Client: The target is a DinB-like domain-containing protein from Bacilli: MNKKEMLLEECETSLAALLNRINSIPTRKRSLSIEADQRDKNFRDVLMHVCEWQAMLERWYREGMDGDLPAMPAPGYKWRDLALLNQQIWTNYQDVTLHHALKKLKLSHARVIRLIECHTNEELTTKKHFKWTKSSDLYTYFAANTFQHYRWALKACDIIALKIEKNIRMEKVK

The starting nanobody is: EVQLVESGGGVVQPGGSLRLSCVASRISFGVFIDAWYRQTPGNQRDWLATINPLGNPYYADSVKGRFTVSRDNAKNTVYLQMNSLRPEDTALYYCRDSFNDYWGQGTLVTVSS

The predicted pose of the binder on its target:
């Protein structure tokens, strides 16, 4: 399998693993927020974080393929400002339900998959092939915002799910 | 608790080189070390370099061409290669995880003849 084929397979399997972990929690408890010293308190927070980074990727791609140099990671933010950017993303999506976040992620995933499919294996894996990807390649941009981010999300959701499962056990004792 | 730990500081003559390393004190979910800063007494920390999640490096003008930031993702380790060192590079050097706003304790670099 070439790197394009492996990328597409990793995207499918890592998304499925993420969704399966969330679905392992009973529906009535799936939207529960945990008490933790961390940014993301529930599954919606994790999913919208991934969705927004995919939206940023789509903007970079669109502007870059049109011949511009997109503002990265986002207008008004430098790469050294990631904690601030990620907190702002969290703040922006507090009104989105888990149901809508799941729908948004599935649609965003499908859009990114279509972008990947538009490129040959060589185009994806040739460093400096596109000016807007700078010293890197398009594969790295897609991988970071798909299967690698889904693997991060799975671990974040596992932390949340474990605390929800503990809450369920404590309810049974009462 | 997660602490970032710098190493590789020391005393070097002007024109010399040093290589700094930074790791987390223990394996922890989500730690992504990406940046180097330095500080002289009585001043705020100055940003020097960042290597973003996509592998692209960025530098402050004061160190461009002399310093190189790199990252070994398998080891979750970030390096700062410092060449052509000058007396004004004498400082405490800190690494940072910009995602989580974690900082190291600092490693001292002294450049003197």

Consultant: Every structure here is a prediction, and every binding outcome is inferred from those structures, not measured.

Client: How does the mutant G55L/F99Y fare?

Consultant: Binder G55, in CDR2, grazes target S135, while F99, in CDR3, rests against target L82. The pair is a predicted loss. L55 reaches target T140 and Y99 stays on L82. Binder N56 gains a hydrogen bond to the target's S136 backbone, but binder R96 loses one to the R80 backbone, which may outweigh the additions.

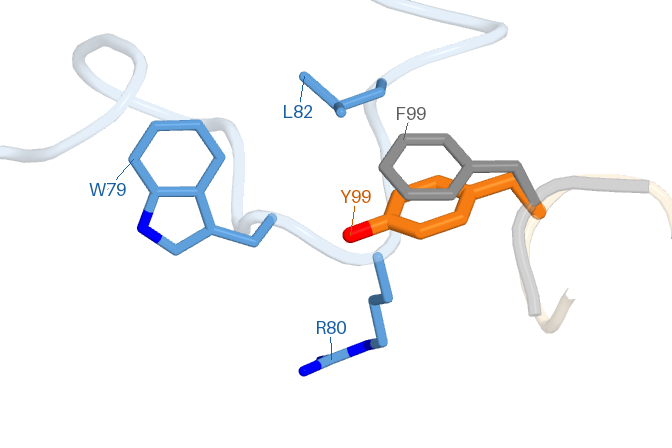
F99Y near target W79, R80 and L82, with the old binder laid onto the new pose; close-ups show old side chains gray, new ones orange and target residues blue. Only one of the repeated predictions is pictured each time, with dashes for its possible hydrogen bonds; the text goes by what most predictions agree on, which may be fewer bonds.

Client: What about D34F/R96W?

Consultant: D34, in CDR1, lightly touches target W79 and L82, and R96, in CDR3, makes that backbone bond. The mutant comes out far behind in the prediction. It has no reliable pose, so crowding by the two aromatics is only a guess.

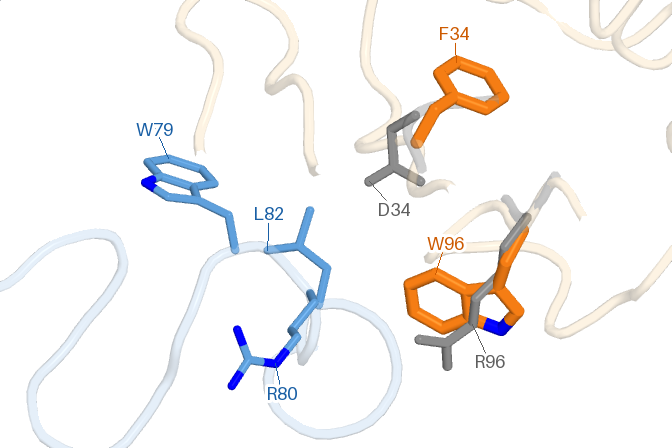
D34F/R96W laid onto the earlier pose, near target W79, R80 and L82.

Client: And F29I/T50N/N52M?

Consultant: F29, in CDR1, leans on target K155. In CDR2, T50 brushes target W79 and R80, and N52 sits against W79. Together the swaps are predicted to destabilize the complex greatly. The binder's placement becomes uncertain, and no single swap can be blamed.

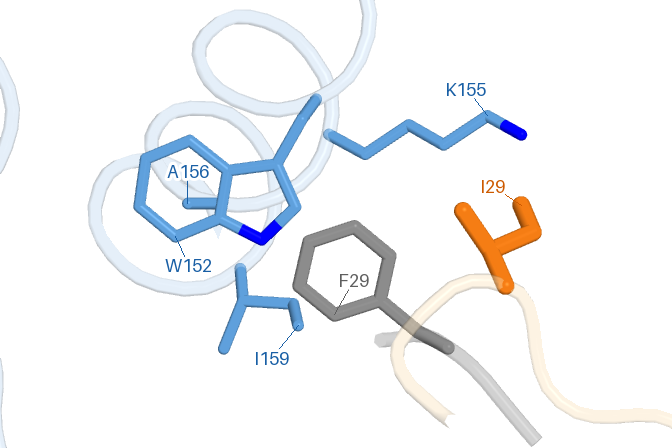
F29I laid onto the earlier pose, near target W152, K155, A156 and I159.

Client: What does P53F/Y58W do?

Consultant: Both CDR2 residues lie against target W79, and Y58 also hydrogen-bonds to it. This is a large predicted loss, without a dependable pose. The fit around W79 may leave little room for bigger rings.

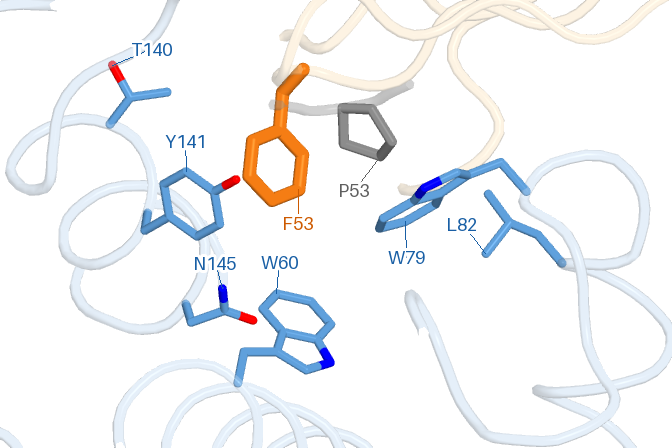
P53F among target W60, W79, L82 and Y141.

Client: How about L54F/N100S?

Consultant: L54, in CDR2, nestles among target W60, W79 and Y141, its backbone hydrogen-bonded to S136. N100, in CDR3, has no consistent contact. The mutant is a better predicted binder and becomes the working design. F54 keeps those partners and adds target T140 and A144, while binder N56 gains bonds to the target backbone at T133 and S136. Phenylalanine probably fills this aromatic pocket more completely. S100 makes no lasting contact, though the swaps are not tested separately.

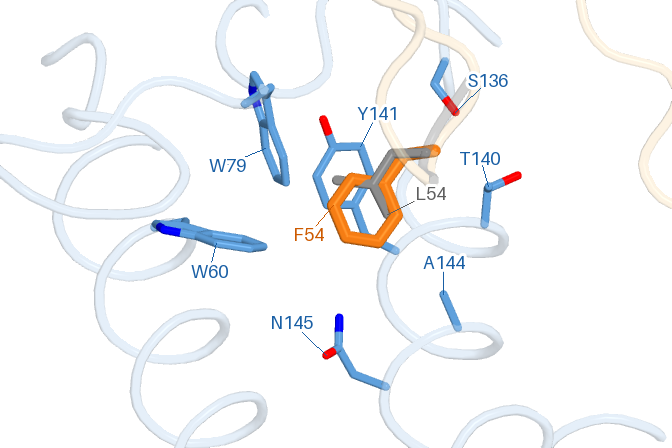
L54F among target W60, W79, T140, Y141 and A144.

Client: From there, what about F54W/Y58M?

Consultant: F54 occupies that pocket, and Y58 holds target W79. The mutant falls far behind in the prediction, with no trustworthy pose. Tryptophan may overfill the pocket, and methionine lacks tyrosine's ring and hydroxyl.

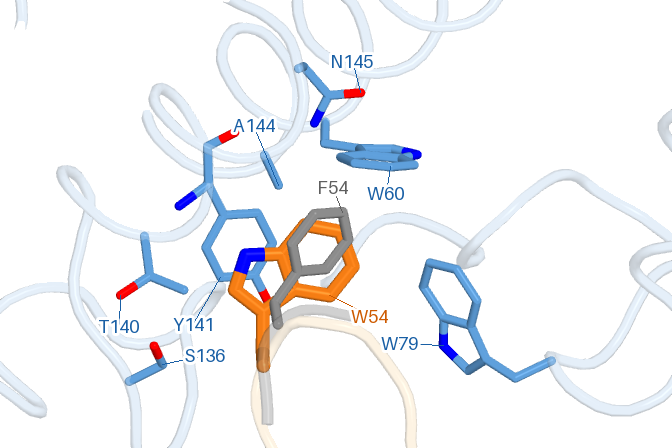
F54W among target W60, W79, T140 and Y141.

Client: And N52R/Y58V/F99Y?

Consultant: N52 and Y58 both contact target W79, while F99 now only skims target L82, A83 and N86. The predicted loss is large. No pose is reliable, but a long, charged arginine and a short valine could both spoil the fit around W79.

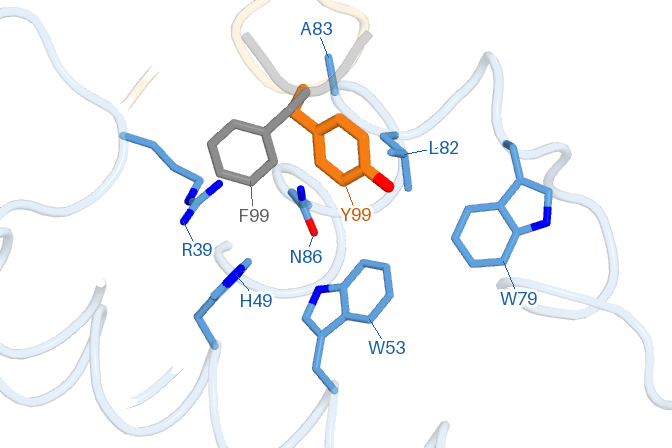
F99Y laid onto the earlier pose, near target H49, L82, A83 and N86.

Client: What happens with F29D/G30R/F54D?

Consultant: F29 now lies across target W152, K155, A156 and I159, neighboring G30 grazes W152, and F54 fills the aromatic pocket. This is a much poorer predicted binder, and it cannot be placed confidently. Burying charges on largely nonpolar surfaces is a plausible cost.

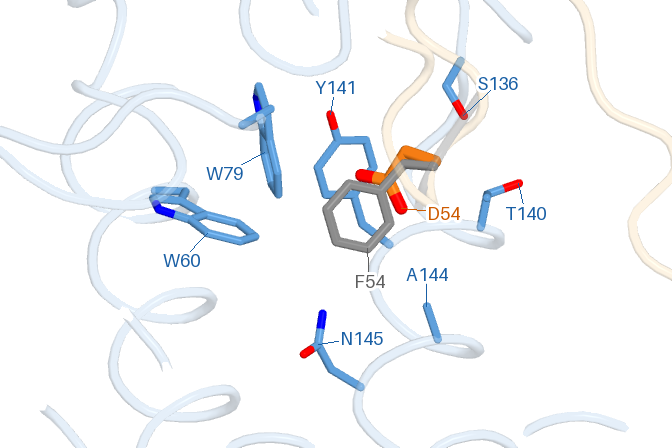
F54D laid onto the earlier pose, among target W60, W79 and Y141.

Client: What of Y58T/S98G?

Consultant: Y58 meets target W79. S98, in CDR3, rests on target R80 and shares a backbone-to-backbone hydrogen bond with A83. The swaps are predicted to destabilize the complex substantially. G98 keeps the backbone bond but drops the R80 contact, T58 loses W79, and binder N56 loses target T133. Losing tyrosine probably matters, though glycine may also loosen CDR3.

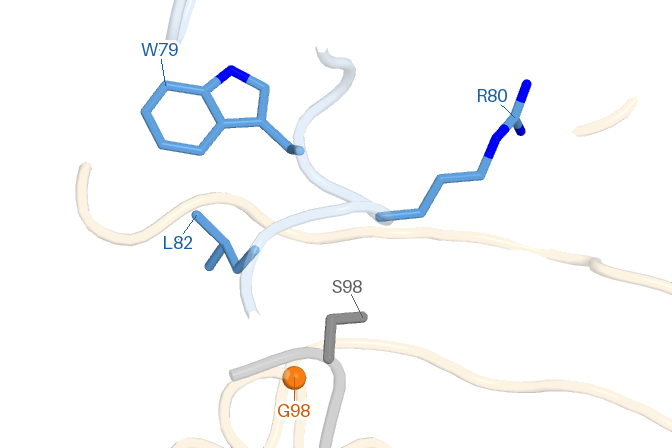
S98G near target W79, R80 and L82.

Client: How does N56Q/R96W compare?

Consultant: N56, in CDR2, hydrogen-bonds to target T133, S135, S136 and Y141, and R96 to the target's R80 backbone. The mutant comes out behind in the prediction. Q56 retains only T133 and Y141, W96 trades its bond for contact with target A83, and binder F29 loses most of its packing. The thinner hydrogen-bond network may contribute.

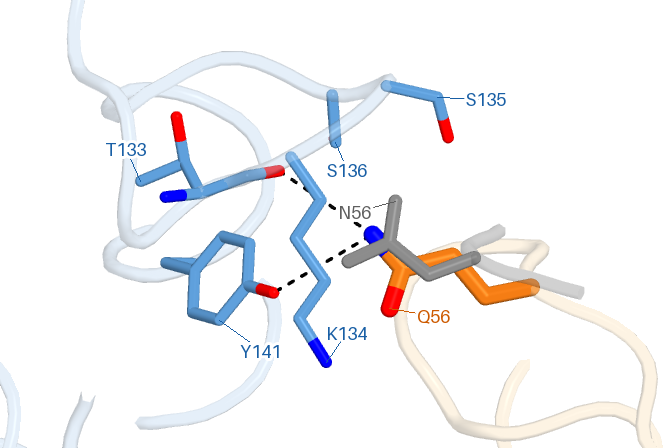
N56Q beside target T133, S135, S136 and Y141.

Client: And T50E/F99Q?

Consultant: T50 now rests against target W79, and F99 skims target L82, A83 and N86. Predicted binding is essentially unchanged, so the working design stays. E50 forms a salt bridge with target R80, and Q99 keeps the same light contacts. The bridge may only repay the cost of stripping water from its charges, and F99's ring seems to contribute little.

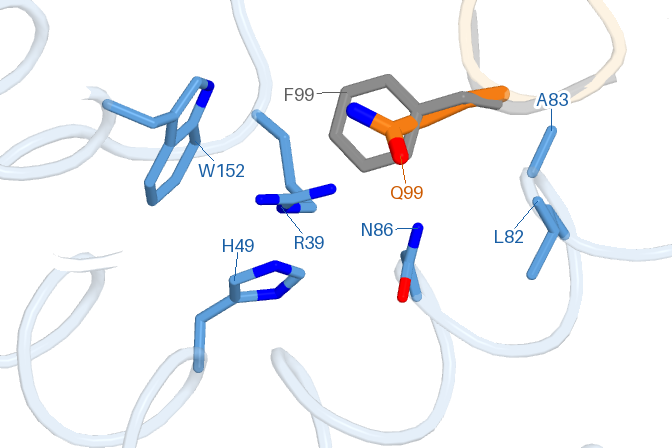
F99Q near target H49, L82, A83 and N86.

Client: What about N52S/G55L?

Consultant: N52 sits against target W79, and G55 grazes target S135. The result is a large predicted loss. Both new residues keep those contacts, which leaves the drop unexplained. Since both mutants containing G55L lose, the loop may need a backbone shape that glycine allows.

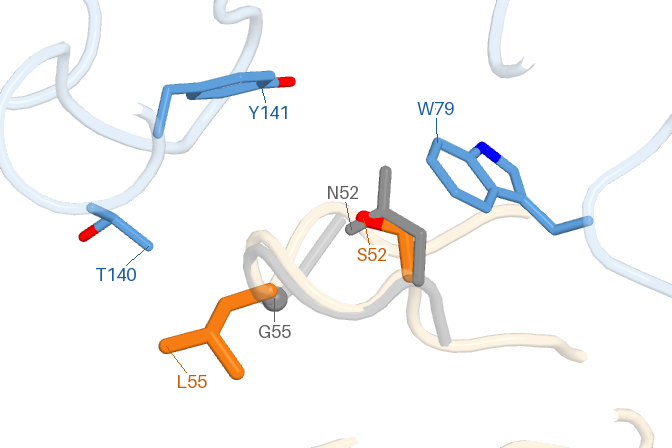
N52S/G55L near target W79, T140 and Y141.

Client: And R96E/D101Y?

Consultant: R96 bonds to the target's R80 backbone, and D101, also in CDR3, brushes target A83. This is a poorer predicted binder. Y101 settles against A83, but E96 has no stable partner, binder S98 leaves target R80, and binder N56 loses its bond to target S136. Glutamate cannot donate a hydrogen bond as arginine does, which may explain part of it.

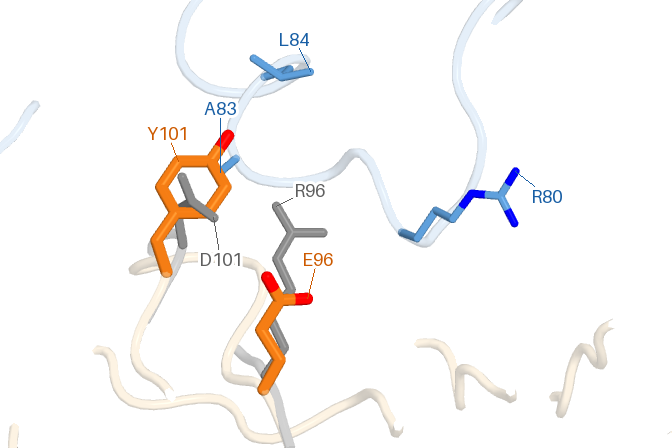
R96E/D101Y near target R80, A83 and L84.

Client: How does F29D/D34M do?

Consultant: F29 covers the target helix around W152 and K155, while D34 lightly touches target W79 and L82. The mutant lands far behind in the prediction. D29 merely grazes target Q148, and M34 has no consistent contact. Binder I33 picks up W79 and L82, but binder N56 and S98 lose contacts. Aspartate probably suits that helix face poorly, though M34 may share the blame.

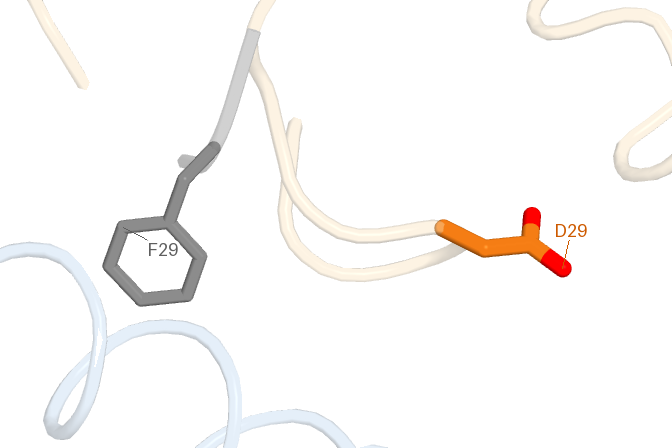
F29D with the old binder laid onto the new pose and no target residue close enough to draw.

Client: What about F29I/F99L?

Consultant: F29 lies on that same helix, and F99 skims target L82, A83 and N86. The pair is a large predicted gain and becomes the working design. L99 fits against target H49, H149 and W152, its backbone hydrogen-bonded to R39. I29 only brushes target K155, but the backbone of binder I27 now bonds to that lysine, and binder S98 rests on target L82 and A83. CDR2 gives up some hydrogen bonds to target T133, S135 and S136.

The binder apparently shifts, seating CDR3 in another aromatic pocket. Neither swap is isolated, but F29I also appears in an earlier heavy loss, so its companions matter.

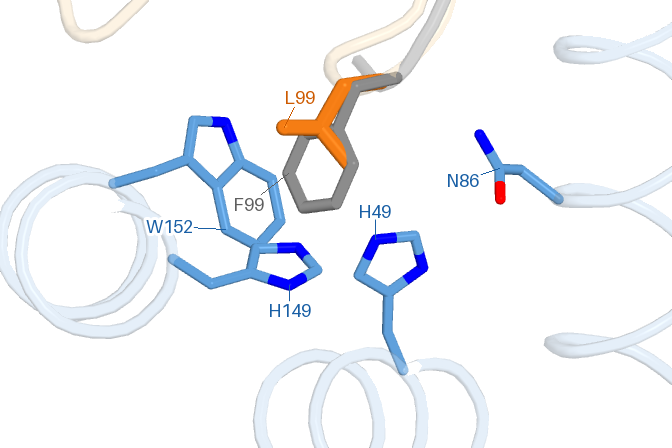
F99L near target H49, N86, H149 and W152, with the old binder laid onto the new pose.

Client: And V31F/F32G/L99N?

Consultant: In CDR1, V31 grazes target W152 and F32 grazes target Q148, while L99 sits by the target histidines. These swaps are predicted to stabilize the complex and are carried forward. F31 reaches target W53, A144, N145 and H149, and G32 has no regular contact. N99 keeps target R39, H49 and W152 while adding hydrogen bonds to H49 and H149. Binder D101 meets R39, and binder Y102 bonds to target Q38. Added aromatic packing and a polar partner for the histidines may both help.

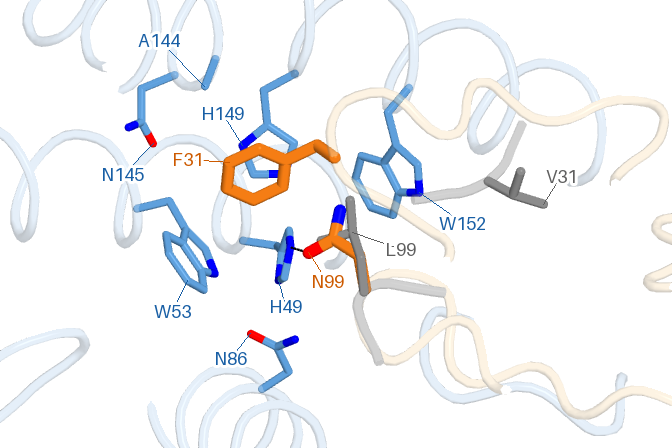
V31F and L99N among target H49, W53, N145, H149 and W152.

Client: Which design is best overall?

Consultant: That one, a far better predicted binder than the start. It carries F29I/V31F/F32G/L54F/F99N/N100S and has a confidently modelled interface.

Its sequence is: EVQLVESGGGVVQPGGSLRLSCVASRISIGFGIDAWYRQTPGNQRDWLATINPFGNPYYADSVKGRFTVSRDNAKNTVYLQMNSLRPEDTALYYCRDSNSDYWGQGTLVTVSS

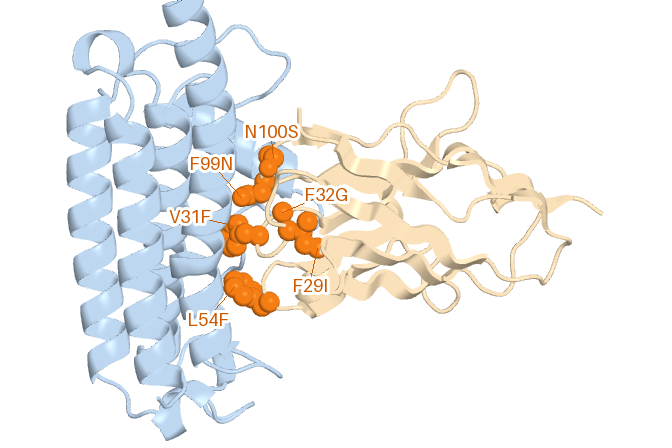
The whole final complex, with the target pale blue, the binder pale orange and side chains that differ from the start as orange spheres.

Client: What does this target want from a binder?

Consultant: The predictions favor covering its aromatic patches. Keep binder N52, P53 and Y58 around target W79, and use phenylalanine at 54 for the pocket by target W60 and Y141. They also favor phenylalanine at 31 against target W53, serine at 98 against target L82 and A83, and leucine or, in the best design, asparagine at 99 beside target H49 and H149.

They disfavor mutants that replace binder Y58 or R96, put leucine at 55, lengthen N56, place aspartate at 29 or 54, or enlarge 54 to tryptophan. Since every mutant combines swaps, these preferences for individual positions remain inferences.